The target is an archaeal type II toxin-antitoxin system VapB family antitoxin.

Target sequence: MNVNLGEYYEMKLRRLIVKGIAANKTEVLRMAVTAYERQIEEEEERLVVAKAAEEEARWKNRGRKSISFDELLRRNGIDKGKL

Starting minibinder: SDLLDLDLLDLTVIEDDDGNIYIFAKDMSRRQARRFARRLRDAFRERGVDFSIRFLEDGRVLLIRRVINEDGELDYRVITIYPPGAKANPDIPQ

The predicted pose of the binder on its target:
């Protein structure tokens, strides 16, 4: 991969290679992408949990209906005997 | 093991307009609800639907999957399991 990230970031990449943290620029970029993806996933998880904790607001602002547990399973192709 | 007989359980299941599911399980302990959630996740996984599980301090058990909504934004669909005493909407039978 040939990428020019500008002097500021190229110096950062070189420093990590010189320190022995990564073997080359490609490895540093792979590590950075992986770390950023993990950070984004962790943030999304926190938002989902916070959103779930706001259950009352969701209930008040949403239509809803009762269904049977058997219907939930049938709808999703799940065999009740396998649970 | 604390095996649940699903044919004998009194489960109230509510679905909202977004497709989120709320399961009120007044005959389950918290331990049984956690086991039920794991079994339900595994059953969905066999059908190609992958939920992650989260245990809340107030007793709720969440099954969460990621979706892309109609606006192209990341959202979640949630199945929430309420054992007795877990936090719930006061308008829902316990």
């Amino acid at each position: 991969m040939n990428v020019n990230l500008g002097e500021y970031y190229e110096m950062k990449l070189r420093r990590l290679i010189v320190k022995g943290i990564a073997a080359n620029k490609t490895e540093v970029l792979r590590m950075a992408v992986t770390a950023y993806e993990r950070q984004i996933e962790e943030e999304e998880e926190r938002l989902v949990v916070a959103k779930a904790a706001e259950e009352e607001a969701r209930w008040k602002n949403r239509g809803r209906k009762s269904i049977s547990f058997d219907e939930l399973l049938r709808r999703n192709g799940i065999d009740k005997g396998k649970l | 093991s604390d095996l649940l007989d699903l044919d004998l359980l009194d489960l109230t299941v509510i679905e909202d307009d977004d497709g989120n599911i709320y399961i009120f399980a007044k005959d389950m302990s918290r331990r049984q609800a956690r086991r039920f959630a794991r079994r339900l996740r595994d059953a969905f996984r066999e059908r190609g639907v992958d939920f992650s599980i989260r245990f809340l301090e107030d007793g709720r058990v969440l099954l969460i999957r990621r979706v892309i909504n109609e606006d192209g934004e990341l959202d979640y669909r949630v199945i929430t399991i309420y054992p007795p005493g877990a936090k719930a909407n006061p308008d829902i039978p316990q």

All structures and outcomes here reflect how a computer model sees the interface, and none is a laboratory measurement.

Design 1 is Y82F/N89Q/I92V. Binder Y82 hydrogen-bonds to target E55, while N89 and I92 pack against target W59. Predicted binding is reduced. F82, lacking the hydroxyl, rests on target E56 instead, and neither Q89 nor V92 holds a steady contact. Any of these losses could matter.

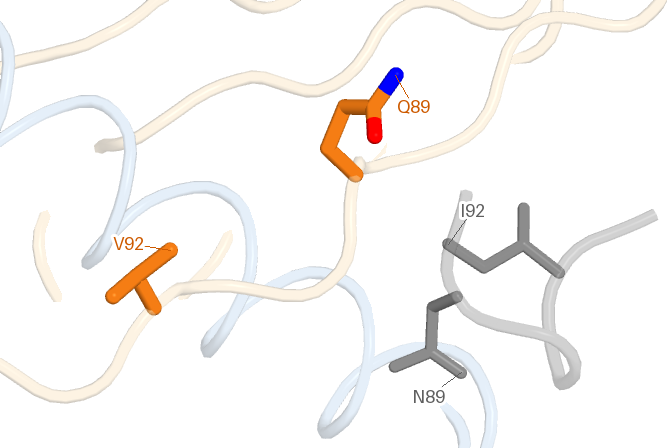
N89Q/I92V, with the old binder overlaid on the new pose: old side chains are gray, new ones orange, and target residues, blue in the close-ups, are too distant to appear here. Only one of the repeated predictions is pictured each time, with dashes for its possible hydrogen bonds; some don't hold up in repeat predictions, and the text doesn't count them.

Design 2 returns to the starting sequence with D18G/F24D. Loop residue D18 forms a salt bridge with target R62, and F24 has no stable target contact. The pair reduces predicted binding. G18 only grazes R62, and binder L6 and D7 lose target K80. The missing bridge may contribute, as may a charge replacing an aromatic strand residue.

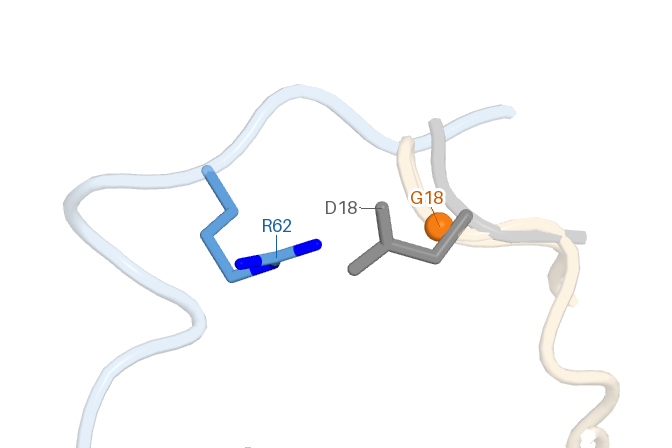
D18G beside target R62.

Design 3 makes one edit, A43D, at a helix position resting against target I78. Predicted binding is essentially unchanged, and the parent sequence stays. D43 still packs on I78, although the pose shifts, so this site seems to tolerate a small charged group.

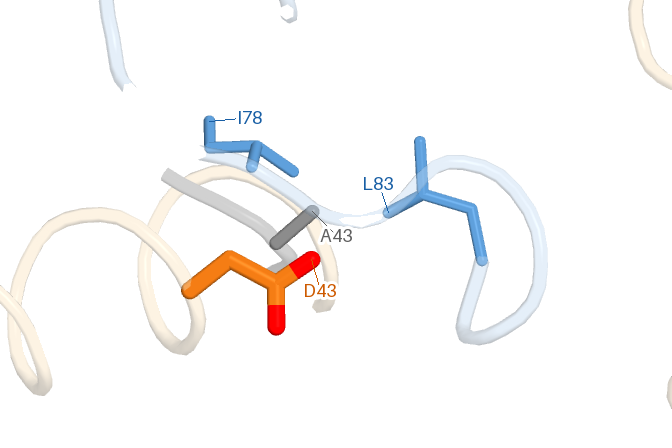
A43D with target I78 and L83.

Design 4 combines D7Q/F44K. Binder D7 pairs with target K80, and F44 lies against target N76 and I78. Predicted binding is greatly reduced. No reliable pose emerges, so new contacts cannot be read. Removing a salt bridge and an aromatic packing surface together plausibly loosens the hold on the target's C-terminal end.

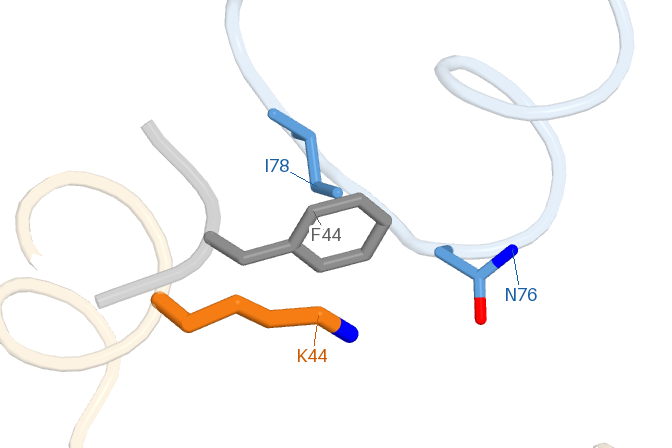
F44K with target N76 and I78.

Design 5 is E15V, in the binder's first strand. E15 makes a backbone hydrogen bond with target K65 and salt bridges with target K65 and R75. Predicted binding is improved, and this becomes the parent sequence. The pose shifts: V15 only brushes target R64, K65 and I67, binder V13 gains target L72, and binder D16 moves against target E55. Valine's preference for strands may help, but the contacts alone do not explain the gain.

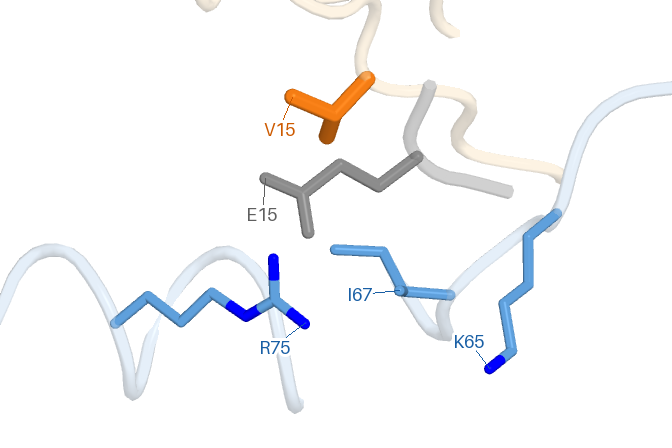
E15V with target K65, I67 and R75.

Design 6 tries F36D/R60V. Binder F36 packs against target F69, while R60 lightly touches target V49, A52 and E56. Predicted binding is sharply reduced. Neither new residue keeps a steady contact, and binder Y22 and F24 leave target W59. Placing aspartate beside the nonpolar F69 ring is the likelier cause, though the edits are not separated.

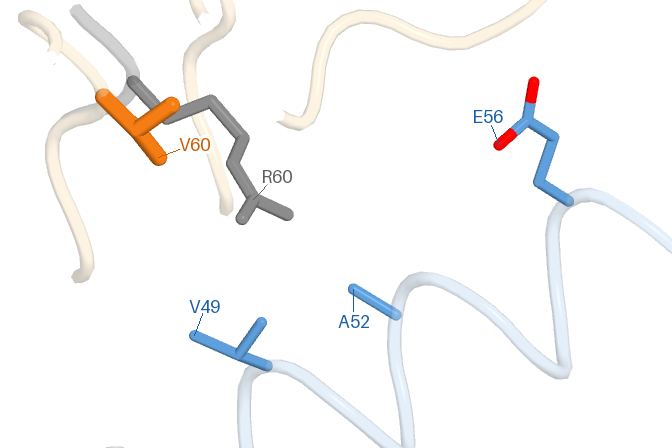
R60V with target V49, A52 and E56.

Design 7 introduces D16M/A86S. Binder D16 sits against target E55, bringing two negative charges together, while loop residue A86 has no lasting target contact. Predicted binding is improved, and both edits enter the parent sequence. M16 packs on target E55 and W59, and binder N20 and Y22 now hydrogen-bond to E55. Relief of repulsion is a reasonable explanation, though S86, still out of contact, could act indirectly.

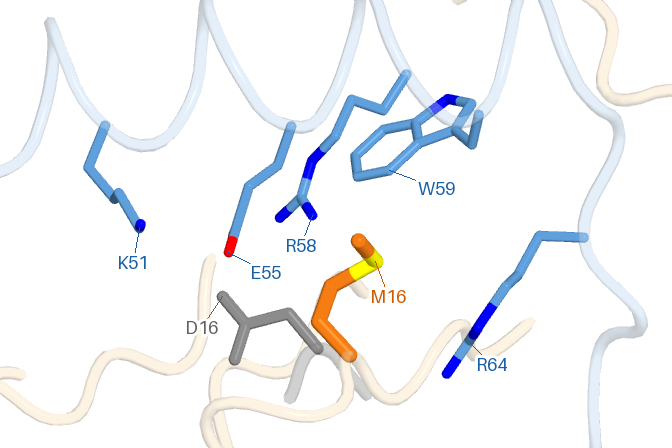
D16M among target K51, E55, R58 and W59.

Design 8 is F44Y, adding a hydroxyl to the ring that lies on target N76 and I78. Predicted binding is about the same, so the edit is not kept. Y44 preserves the packing and adds a hydrogen bond to N76, which may merely replace one with water.

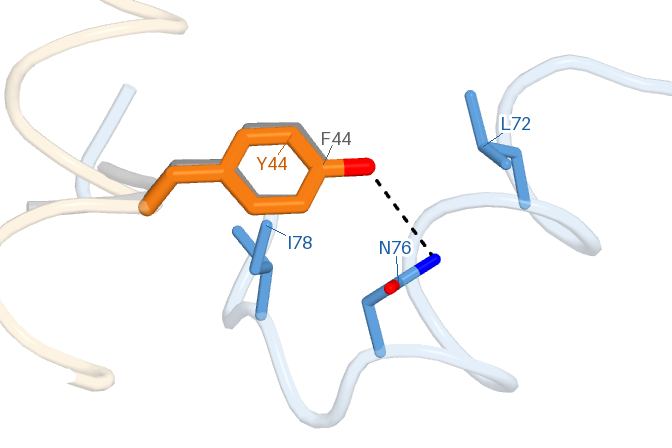
F44Y with target L72, N76 and I78.

Design 9 carries L11V/V13M/D18W. Binder L11 packs on target F69, and V13 bonds to the backbone of target I67 while packing on I67, F69 and L72. Binder D18 now pairs with target K51, close to E55. Predicted binding is greatly reduced. V11 hardly reaches F69, M13 bonds to target S66 in place of I67, and W18 finds no stable partner. Disturbed strand pairing and the lost salt bridge could both contribute.

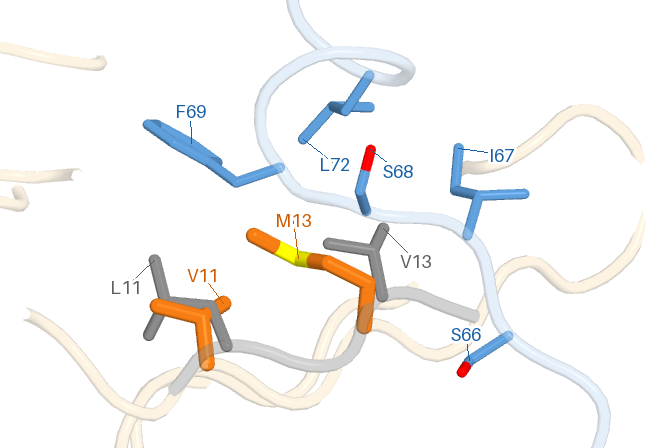
V13M and L11V with target S66, I67, F69 and L72.

Design 10 is R47Q/A88Q. Binder R47 hydrogen-bonds to the backbone of target G77, and A88 grazes target E56. The edits leave predicted binding roughly unchanged and are dropped. Both glutamines reproduce the old contacts, suggesting that position 47 needs a hydrogen-bond donor more than a charge.

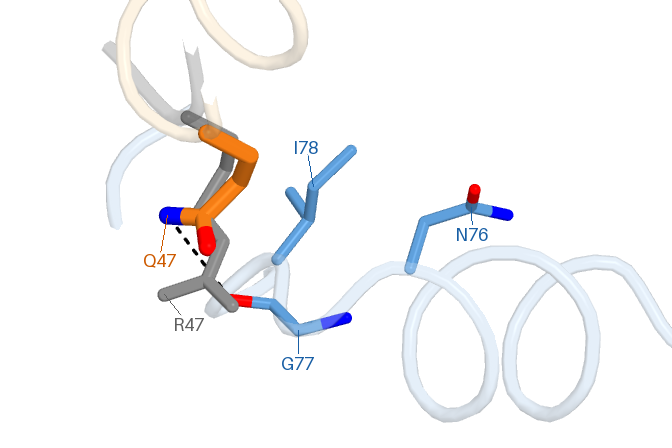
R47Q with target N76, G77 and I78.

Design 11 brings in N20Y/V78L/P90V. Binder N20 hydrogen-bonds to target E55, V78 packs on target V48, and P90 skims target W59 and K60. Predicted binding is much reduced. Y20 lies against target K51 and E55 without the hydrogen bond, L78 also reaches target A52, and V90 makes no steady contact. Binder M16 loses E55 and D18 loses K51, so the added bulk may displace well-fitted neighbors.

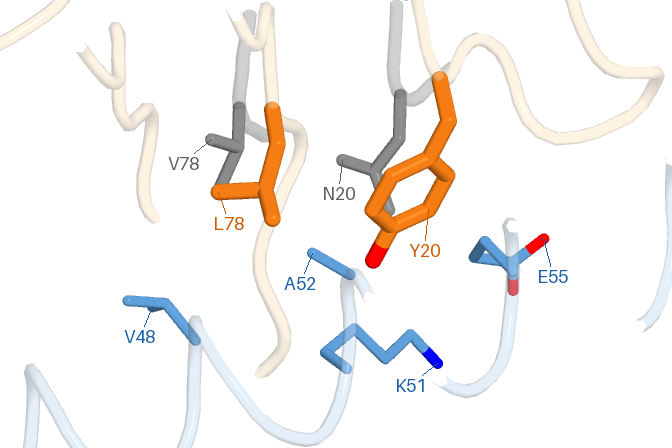
N20Y and V78L with target V48, K51, A52 and E55.

Design 12 is D17E/F44Y/T80I. Binder D17 and T80 have no steady target contacts, and F44 packs on target N76 and I78. Predicted binding is improved, making this the parent sequence. The longer E17 forms a salt bridge with target R62, Y44 bonds to N76, and I80 just touches target A52. Binder R54 also regains a bridge to target E45, though several contacts with target W59 disappear. Since F44Y alone was neutral, the other edits probably contribute, in unknown shares.

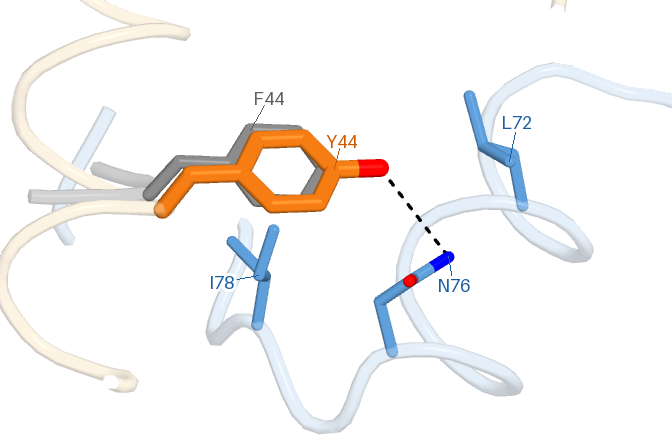
F44Y beside target L72, N76 and I78.

Design 13 tests E17K/R39Q/L40V. Binder E17 pairs with target R62, R39 packs on target L83, and L40 packs on target F69. Predicted binding is reduced. Q39 keeps its contact, but K17 has no steady partner and V40 barely reaches F69. Charge reversal near an arginine and thinner nonpolar packing are both plausible costs.

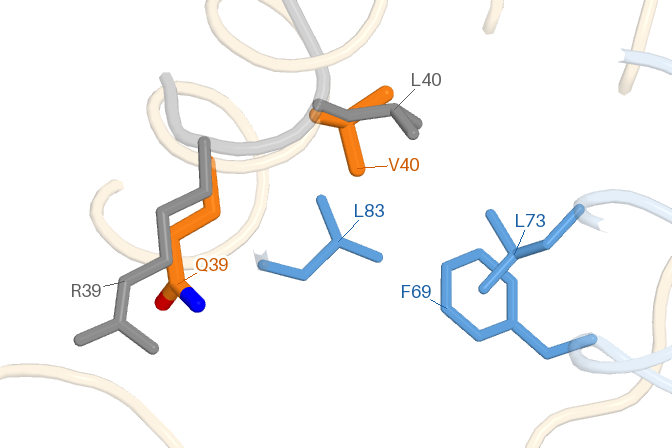
L40V and R39Q with target F69, L73 and L83.

Design 14 makes L11A/Y22T/Y76H. Binder L11 rests on target F69, Y22 packs on target A52 and E55 and bonds to E55, and Y76 bonds to target E44 while covering V48. Together they reduce predicted binding. H76 retains the tyrosine's contacts, whereas A11 only brushes F69 and T22 only brushes target E56. These two shorter side chains probably lack the needed reach.

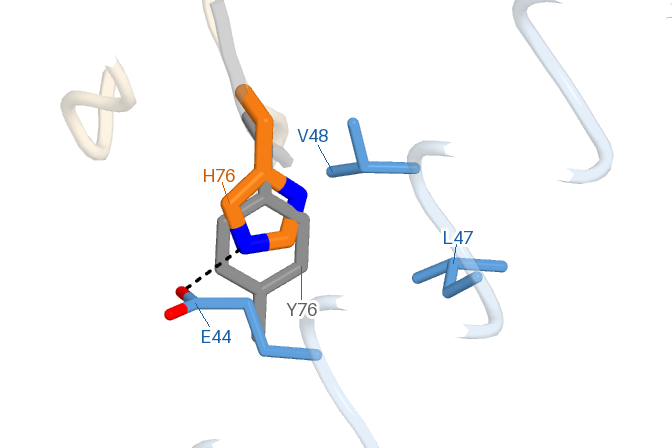
Y76H with target E44, L47 and V48.

Design 15 is I14L/M16V. Binder I14 packs against target W59, and M16 against target E55. Predicted binding is reduced. Both replacements keep those partners, but binder E17 loses its bridge to target R62. Side-chain shape along this strand may help position the adjoining loop.

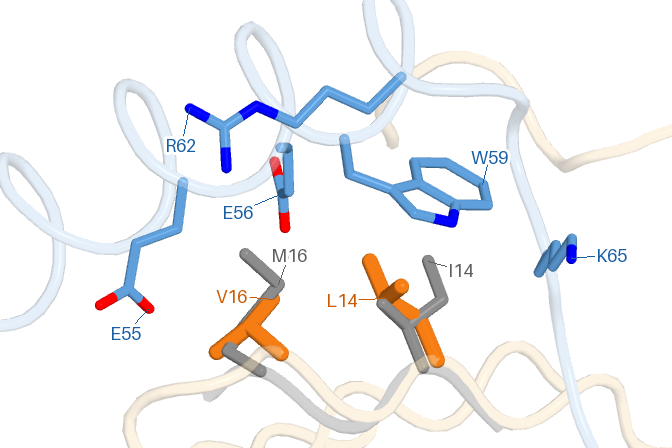
I14L and M16V with target E55, W59 and R62.

Design 16 pairs Y22L/L56H. Binder Y22 contacts target A52 and hydrogen-bonds to target E55, while L56 packs on target E45. Here predicted binding is reduced. H56 bonds to E45 and reaches target V49, but L22 moves to target E56, and binder N20 also loses its E55 bond. As with threonine, replacing Y22 seems to cost an interaction that needs both length and a hydroxyl.

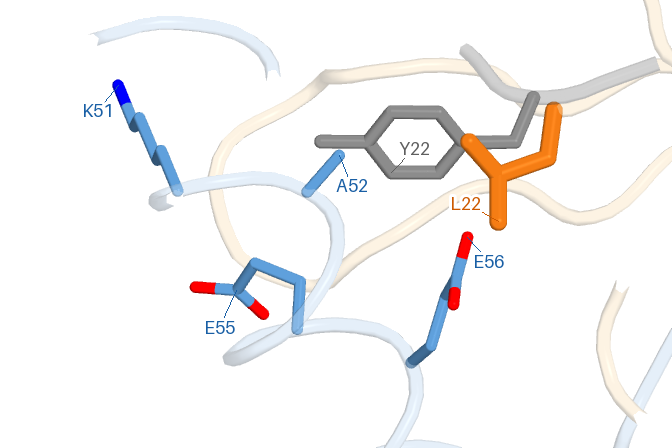
Y22L with target K51, A52, E55 and E56.

Design 17 is I14E/V78W. The old binder residues pack on target W59 and V48, respectively. Predicted binding is reduced. E14 leaves W59 for a salt bridge with target R64 and a hydrogen bond to target S66, while W78 spreads over target V48, K51 and A52. Binder E17 and D18 both lose their salt bridges, so the new contacts appear to displace more useful ones.

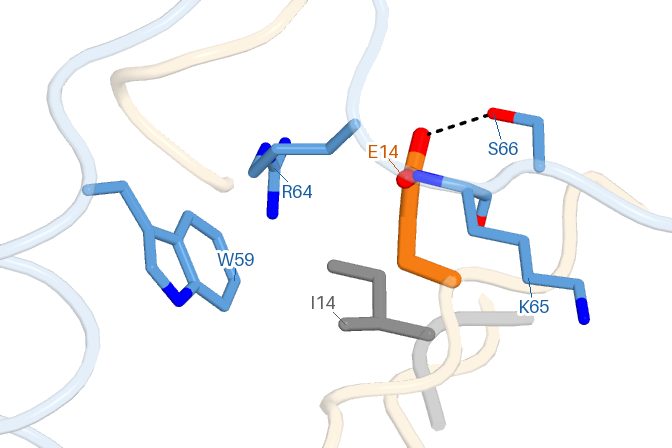
I14E with target W59, R64, K65 and S66.

Design 18 combines M16H/L40V. Binder M16 lies on target E55, and L40 on target F69. The result is reduced predicted binding. H16 hydrogen-bonds to E55, but binder N20 stops doing so, and binder E17 loses target R62. V40 leaves F69 and only grazes target L83. Histidine may compete with N20, and valine again looks too short.

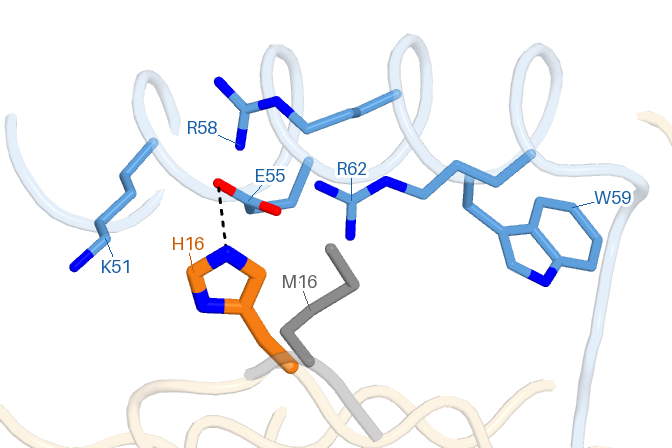
M16H among target K51, E55, W59 and R62.

Design 19 is L6E/L40D/E46Q. Binder L6 packs on target K80 and L83, L40 packs on target F69, and E46 brushes target K82. Predicted binding is greatly reduced. The pose is too uncertain to assign contacts. Replacing two leucines with acids likely disrupts nonpolar packing, and perhaps the binder's own fold.

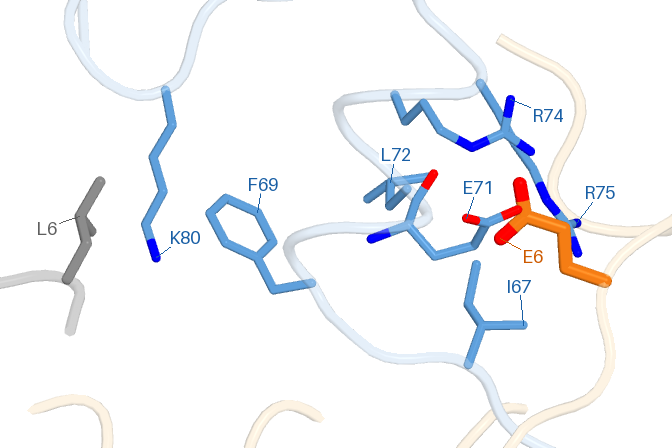
L6E overlaid on the parent sequence's pose, with target residues including F69, L72, R75 and K80.

Design 12 is the best overall, with a confidently modelled interface and predicted binding greatly improved over the start. It carries E15V, D16M, D17E, F44Y, T80I and A86S.

Final sequence: SDLLDLDLLDLTVIVMEDGNIYIFAKDMSRRQARRFARRLRDAYRERGVDFSIRFLEDGRVLLIRRVINEDGELDYRVIIIYPPGSKANPDIPQ

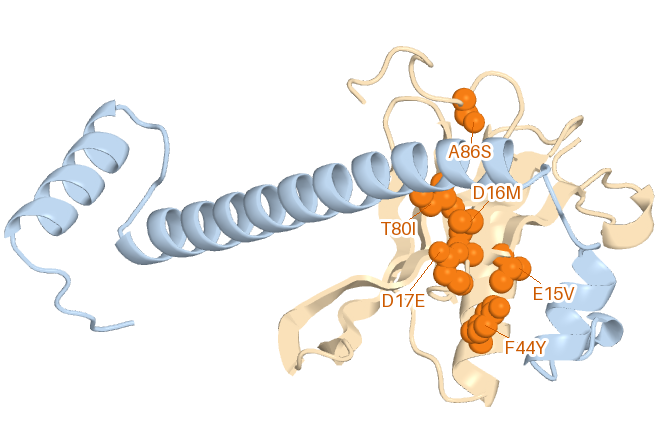
The final complex, with the target pale blue, the binder pale orange and side chains that differ from the start as orange spheres.

The predictions favor a binder that covers target I67, F69 and L72 with nonpolar side chains: binder L11, V13, V15, I21, F36 and L40, with V13 also pairing to the I67 backbone. Toward the target's C terminus, they favor keeping binder L6 and D7 near target K80, an aromatic ring at 44 against target N76 and I78, and a hydrogen-bond donor at 47.

Along the target helix, the favored binder residues are methionine at 16 against target E55, N20 and Y22 bonding to E55, and I14 on target W59. Binder L62, I64, Y76 and V78 cover target V48. Acids at binder 17 and 18 meet target R62 and K51, while binder R54 and R66 face the target's E44 and E45 patch.

The predictions argue against acids at binder 6, 16, 36 or 40, shorter side chains at 11, 22 or 40, and extra bulk at 20 or 78. These lessons come from combined edits, so individual blame is uncertain. An added hydrogen bond or salt bridge does not by itself improve predicted binding, especially when neighboring contacts are lost.